# Binding the helical face of ribosomal protein uS9

A proline set within a helix marks this site on uS9, a protein of the eukaryotic small ribosomal subunit. Leucines and aromatic rings lie nearby, bordered by charged side chains. The binder is a helical miniprotein of 83 residues. Every structure and outcome here is computed, a model's prediction of binding rather than a measurement.

Target sequence: MPSKGLLQSVQVFGRKKTATAVAHCKRGNGLIKVNGRPLEMIEPRTLWYKLLEPVLLLGKERFAGIDIRVRVKGGGHVAQTDAIRQSISKALVAYYQKYLCELEQVI

Starting binder: MSLKERIASVLRRIDTPRARKAIEQVERIHRIFEEARREGEYDESWEELESALYFILLAAVEREHPDHRELRRLLRLIAEEVQ

This is the structural model for those sequences.
């Protein structure tokens, strides 16, 4: 808990039609949650696989060191999934550009 | 030449253990997203995620080669596409 003072989070937005998503990415243990629930609990299940499988490929090497929390509102299930996907994409790039590269240089 | 092919070409020329592993992961990511293309679901949000995943793989290799001009250029191009 106290170690968060050295590691800042990034906050980014995704949108599809009327769906909006806000992603917060910070240093962590590889957790991805949507609206407070693990990614595995997103319905419908086929959308869950399409979001999760690419993220798992980078697991221990890249996502094991970060947590991503997404909040999504508006739209239907498909639009929300698209908004979530966009927000995760932007969060990953923003986090690396600002914090991950800097941390790796120190270590 | 596609983004995936450009990335793989640069990584093959570097030819370090991390670069070789990154090529394997690029190929896995590409296959997953090919499935989305065949199912007709692939759109801008899918393309952005695919590009972001490639970005992270390249960034890990760039750390070992901090002044590699071609890697840095690819990372910049991908970041602009996603942002």
């Amino acid at each position: 808990m106290p170690s968060k003072g050295l590691l800042q989070s990034v906050q980014v937005f995704g949108r599809k039609k009327t769906a909006t998503a806000v992603a917060h990415c910070k240093r962590g243990n590889g957790l991805i949650k949507v609206n407070g629930r693990p990614l595995e609990m997103i319905e419908p299940r086929t959308l869950w696989y399409k979001l999760l499988e690419p993220v798992l490929l980078l697991g221990k090497e890249r996502f094991a060191g970060i947590d991503i929390r997404v909040r999504v509102k508006g739209g239907g299930h498909v639009a929300q999934t698209d908004a979530i996907r966009q927000s995760i994409s932007k969060a990953l790039v923003a986090y690396y550009q600002k914090y991950l590269c800097e941390l790796e240089q120190v270590i | 030449m596609s983004l995936k092919e450009r990335i793989a070409s640069v990584l093959r020329r570097i030819d370090t253990p991390r670069a070789r592993k990154a090529i394997e992961q690029v190929e896995r990511i590409h296959r997953i997203f090919e499935e989305a293309r065949r199912e007709g679901e692939y759109d801008e949000s899918w393309e952005e995620l695919e590009s972001a995943l490639y970005f992270i793989l390249l960034a890990a290799v760039e750390r070992e080669h901090p002044d590699h001009r071609e890697l840095r250029r690819l990372l910049r191009l991908i970041a602009e596409e996603v942002q």

The binder's second helix lies along target Pro54, Leu57 and Glu61, while its third runs from target Arg85 to Tyr96. All changes are to the binder. Each mutant is compared with the baseline, the best design so far, and its changes are carried forward only if it does better.

## The rim and the two contact helices

Glu39 to Tyr, Ala59 to Leu and Gln83 to Trp are together predicted to be harmful. Position 39 loses its salt bridge to target Lys50, and the terminal Trp83 trades a hydrogen bond with target Gln97 for packing on Ala94. Leu59 meets target Tyr96 just as alanine did, so the added bulk seems to buy little.

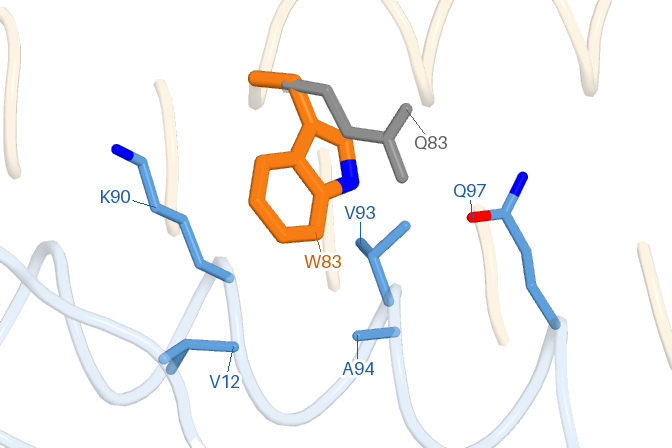
Gln83 to Trp near target Ala94 and Gln97, with the old side chain gray, the new one orange and target residues blue. Only one of the repeated predictions is pictured each time, with dashes for its possible hydrogen bonds; a bond that most other predictions lack is treated as absent in the text.

Gln25 to Lys, Phe33 to Leu and Ser45 to Val are predicted to be very harmful. In the baseline, Gln25 hydrogen-bonds to target Glu61, Phe33 rests on Pro54, and Ser45 hydrogen-bonds to Arg85. Valine has no hydroxyl to offer, but the mutant cannot be placed reliably on the target, so the cause stays uncertain.

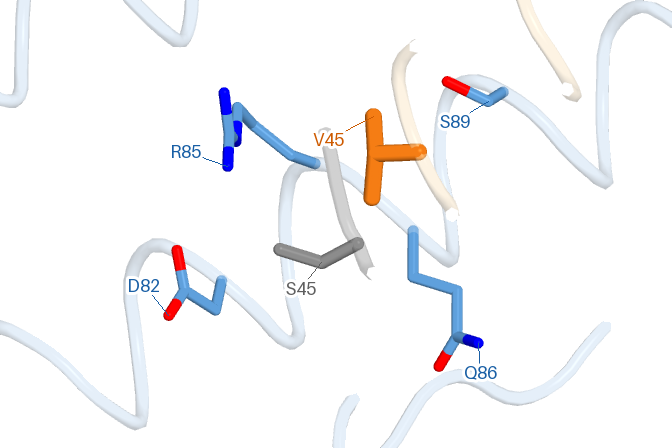
Ser45 to Val beside target Asp82 and Arg85.

The combination of Glu48 to Met, Ile56 to Val and Ala60 to Tyr is predicted to be helpful. Met48 gives up a hydrogen bond to target Gln86 and lies across Gln86, Ser89 and Lys90. The smaller Val56 keeps target Phe63, exchanging Leu58 and Leu92 for Arg62 and Tyr96. Tyr60 packs on target Arg62, which alanine hardly reached. Long polar side chains have carbon stems that a binder can cover, which may explain the gain. All three changes enter the baseline.

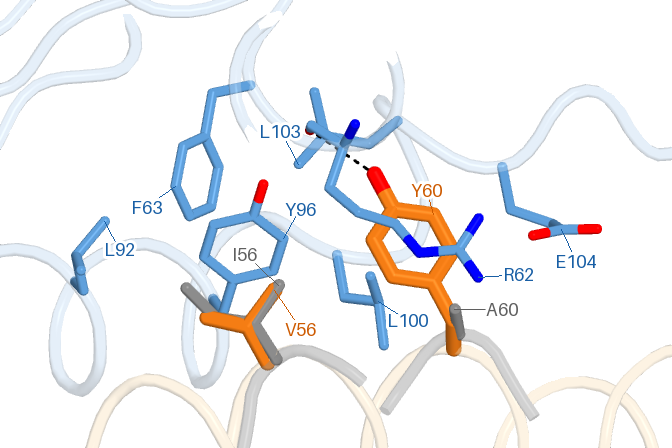
Ile56 to Val and Ala60 to Tyr with target Arg62, Phe63 and Tyr96.

## Around the target's proline

Ile29 to Leu with Glu62 to Arg is predicted to be helpful. Isoleucine only grazes target Leu58, whereas leucine, branching farther from the backbone, covers Pro54, Leu57 and Leu58. Position 62, previously without a stable partner, now forms a salt bridge with target Glu104. Either change could account for the gain, and both are kept.

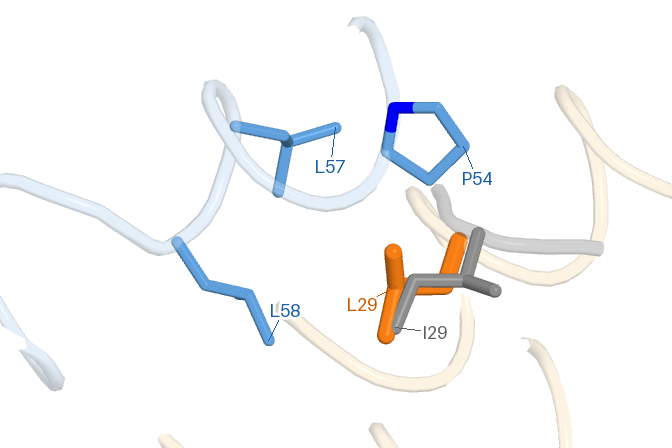
Ile29 to Leu against target Pro54, Leu57 and Leu58.

Glu41 to Asp and Leu53 to Ala shorten two side chains, and the pair is predicted to be harmful. Asp41 loses glutamate's salt bridge to target Lys50. Ala53 leaves target Pro54 and scarcely reaches Leu58, probably opening a gap in the hydrophobic center.

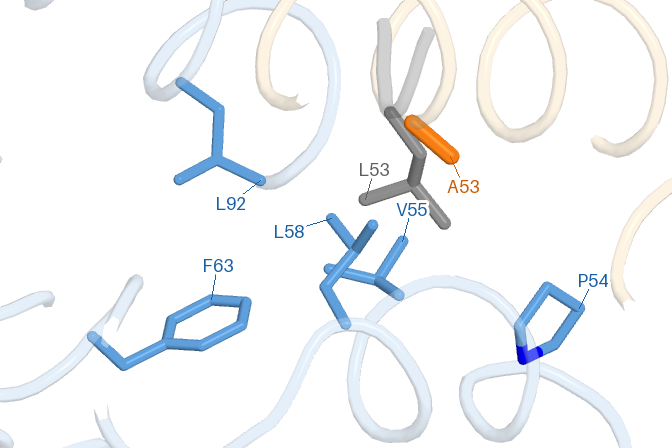
Leu53 to Ala near target Pro54, Leu58 and Phe63.

Lys21 to Arg, Leu49 to Pro and Leu57 to Ala are predicted to be severely harmful, leaving no dependable model of the complex. In the baseline, Lys21 pairs with target Glu61, and the binder's Leu57 packs on target Leu58 and Arg62. Leu49 touches target Pro54 and Arg85, and a backbone hydrogen bond links it with Ser89. Proline lacks an amide hydrogen and may distort the third helix here.

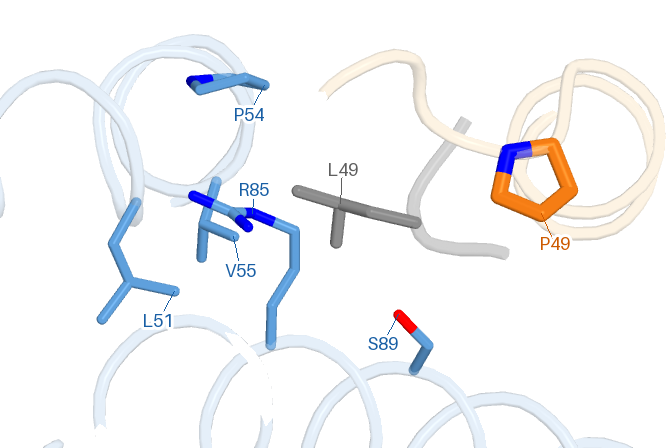
Leu49 to Pro, overlaid on the baseline's pose, with target Pro54, Arg85 and Ser89.

For Leu29 to Arg, Leu49 to Phe and Val56 to Ala, the predicted effect is very harmful. Arg29 brings a charge to the nonpolar patch and loses leucine's close packing there. Ala56 keeps target Tyr96 but lets go of Phe63 and Leu92. Phe49 still meets target Pro54 and Arg85 and adds Val55, so suspicion falls more on the other two changes.

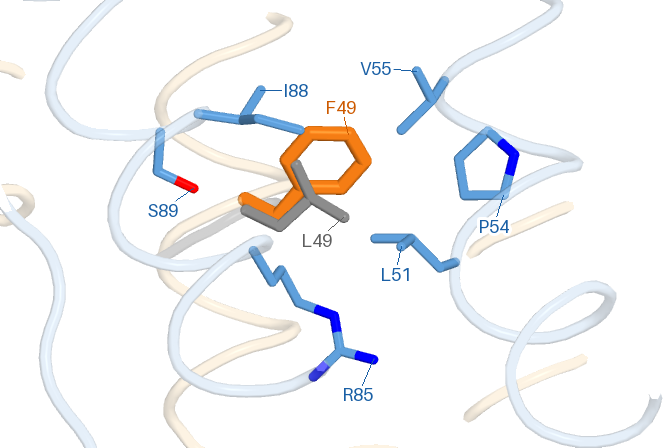
Leu49 to Phe among target Pro54, Val55 and Arg85.

Ile32 to Lys, Leu53 to Glu and Arg62 to Asn are predicted to do great harm. Both newly charged residues lose contact with target Pro54, and Asn62 drops the salt bridge to target Glu104. The binder's Glu53 still lies against target Leu58, where shielding a carboxylate from water is probably costly.

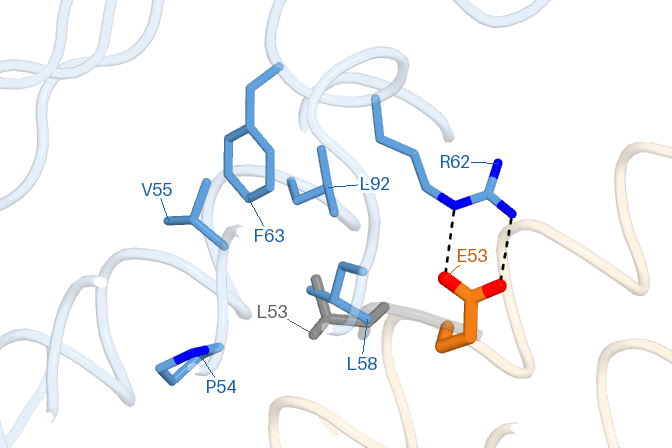
Leu53 to Glu near target Pro54, Leu58 and Phe63.

## Along the third helix

Ser45 to Trp, Met48 to Gln and Ala59 to Tyr are predicted to be strongly harmful. Trp45 packs on target Asp82 and Gln86 but forfeits the hydrogen bond to Arg85. Gln48 only brushes the surface that methionine covered. Tyr59 adds a contact with target Tyr99, apparently too little to compensate.

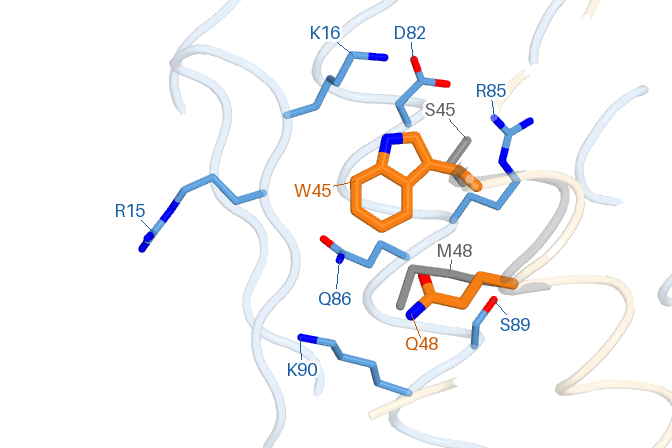
Ser45 to Trp and Met48 to Gln with target Asp82, Arg85, Gln86 and Lys90.

A mutant with Ile32 to Gln, Leu53 to Ile and Ala79 to His is predicted to be very harmful. Gln32 replaces packing on target Glu53, Pro54 and Leu57 with a hydrogen bond to Glu53. Ile53 retains leucine's partners, and position 79 remains marginal. Lost nonpolar cover at 32 is a plausible cause, though the binder's Lys21 also loses its salt bridge.

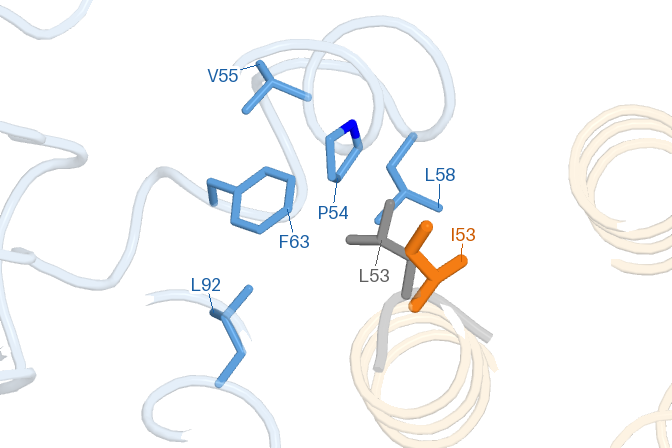
Leu53 to Ile against target Pro54 and Leu58.

Phe55 to Met with Arg63 to Tyr is predicted to be harmful. Methionine keeps target Val93 and Gln97 but loses Tyr96, while position 63 touches target Leu103 either way. The broad phenylalanine ring may span this surface better than a flexible chain.

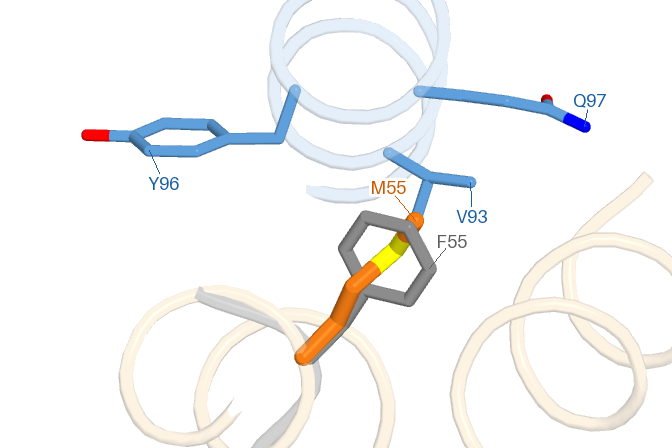
Phe55 to Met with target Val93, Tyr96 and Gln97.

Glu39 to Leu and Leu49 to Phe are predicted to be harmless, with no clear gain, so the baseline stands. Leu39 abandons the salt bridge to target Lys50, while Phe49 preserves leucine's contacts and adds target Leu51. Unless the effects cancel, that bridge is dispensable and position 49 has room for a ring. This supports looking to positions 29 and 56 for the earlier loss with Phe49.

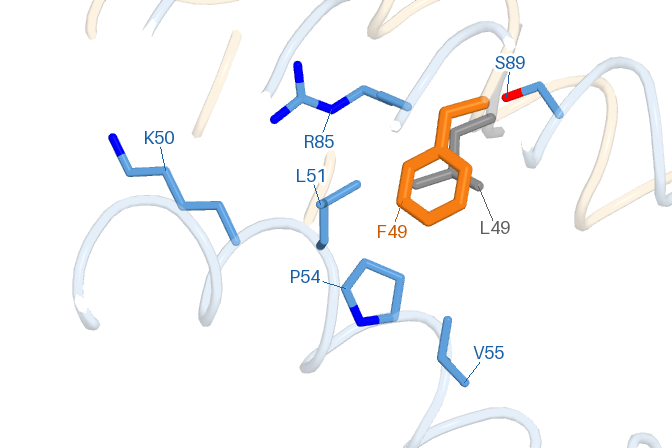
Leu49 to Phe among target Leu51, Pro54 and Arg85.

## The edges of the site

Two charge reversals, Lys21 to Glu and Arg28 to Glu, are predicted to be very harmful. In the baseline, Lys21 pairs with target Glu61 and Arg28 lies on target Leu57. The mutant has no trustworthy bound structure, but repulsion from target Glu61 is a reasonable inference.

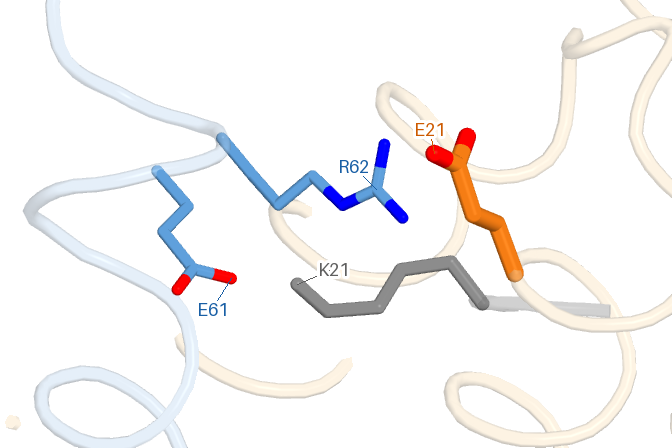
Lys21 to Glu, overlaid on the baseline's pose, beside target Glu61 and Arg62.

Ala59 to Phe with Pro66 to Ala is predicted to be harmless, leaving the baseline as it is. Phe59 adds target Tyr99 to alanine's contacts with Tyr96 and Leu100, and position 66 loses only a faint touch on target Ile107. A ring seems to fit at 59 without bringing any benefit.

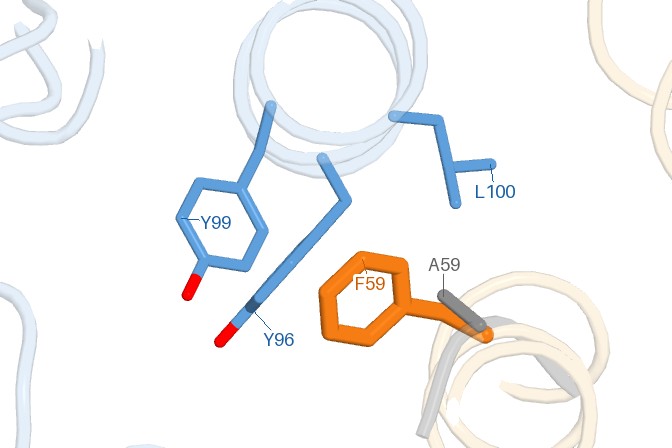
Ala59 to Phe with target Tyr96, Tyr99 and Leu100.

Lys4 to Tyr, Leu71 to Val and Leu75 to Met are predicted to be helpful, and all join the baseline. None of the original residues holds a stable contact with the target, and among the new ones only Met75 grazes target Leu100. Elsewhere, the binder's Ser45 gains a hydrogen bond to target Asp82, while its Arg62 stops packing on target Glu104. The direct contacts do not explain the improvement.

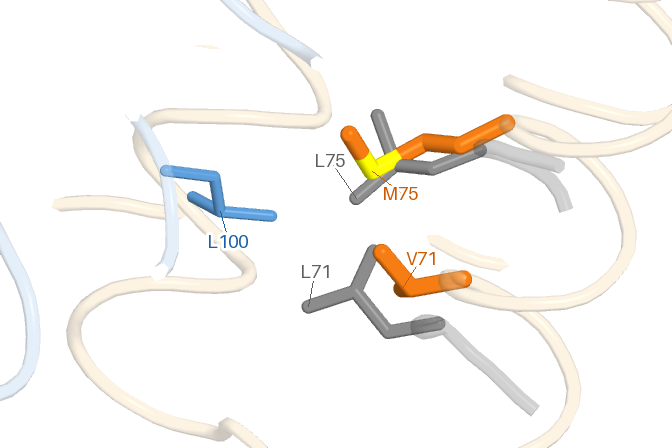
Leu75 to Met and Leu71 to Val, shown with target Leu100.

## The aspartate–arginine corner and the hydrophobic patches

Ser45 to Asn with Ala59 to Val is predicted to be harmful. Serine hydrogen-bonds to both target Asp82 and Arg85, but asparagine holds only Asp82. Val59 adds target Leu100, while the binder's Lys21 and Gln25 lose their bonds to target Glu61. Serine's small hydroxyl, both donor and acceptor, may fit the charged pair especially well.

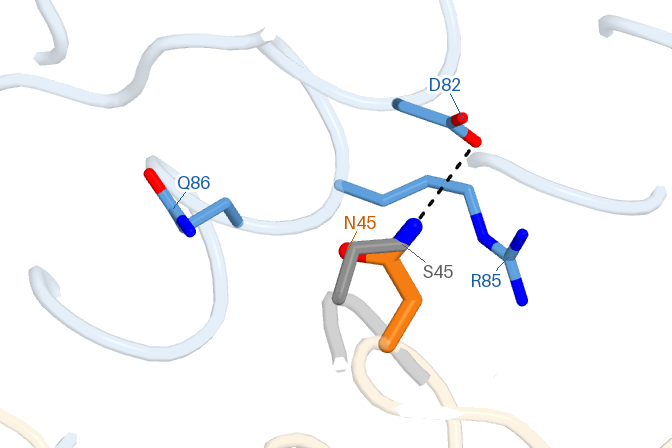
Ser45 to Asn beside target Asp82 and Arg85.

Arg28 to His, Leu29 to Ile and Phe55 to Leu are predicted to be highly harmful. His28 still rests on target Leu57. Returning to isoleucine at 29 gives up target Pro54 and Leu57, and Leu55 loses target Gln97. Thinner packing on two patches at once could explain the size of the loss.

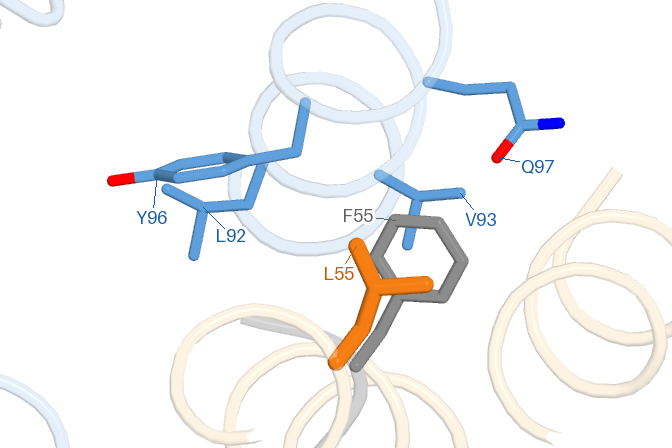
Phe55 to Leu with target Val93, Tyr96 and Gln97.

Arg28 to Gln, Leu29 to Phe and Ser45 to Arg are predicted to be harmful. Gln28 leaves target Leu57, and Phe29 loses target Leu58. Arg45 gives up serine's hydrogen bonds and reaches the backbone of target Arg15, bringing its charge close to Lys16, which probably repels it.

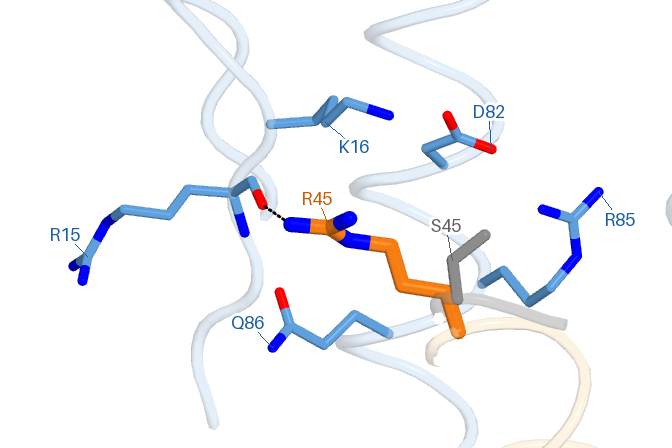
Ser45 to Arg with target Arg15, Lys16, Asp82 and Arg85.

## What this target wants

The best design carries Tyr4, Leu29, Met48, Val56, Tyr60, Arg62, Val71 and Met75. It is predicted to bind far better than the starting design, with a confidently modelled interface.

Final binder: MSLYERIASVLRRIDTPRARKAIEQVERLHRIFEEARREGEYDESWEMLESALYFVLLAYVRREHPDHREVRRLMRLIAEEVQ

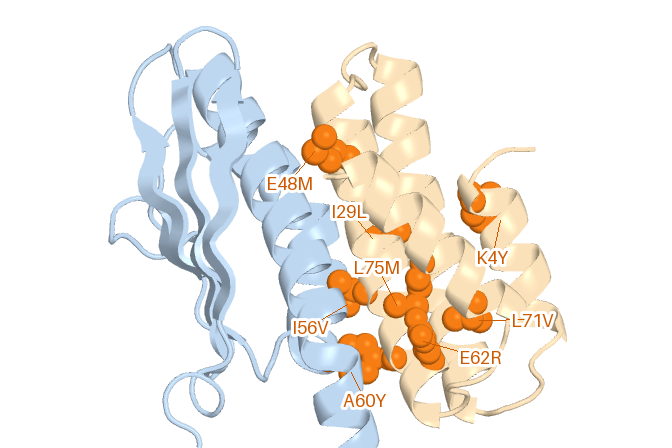
The final complex, with the target pale blue, the binder pale orange and side chains that differ from the start as orange spheres.

Because the changes came in groups, each preference is an inference. The predictions favor nonpolar cover over target Pro54, Leu57 and Leu58, supplied by the binder's Leu29, Ile32, Phe33 and Leu53, with leucine or phenylalanine at 49. Farther along, they favor Met48 across target Gln86 and Lys90, Phe55 on Val93, Tyr96 and Gln97, Val56 against Phe63, and Tyr60 against the target's Arg62.

At the rim, they favor a small hydroxyl at binder position 45 for target Asp82 and Arg85, Lys21 and Gln25 facing Glu61, Arg28 over Leu57, and a full-length Glu41 reaching Lys50. Alanine is enough at 59.

The predictions disfavor charged or polar side chains at binder positions 29, 32 and 53, alanine in place of the packing residues at 53 and 56, proline at 49, larger residues at 45, and acidic residues near target Glu61.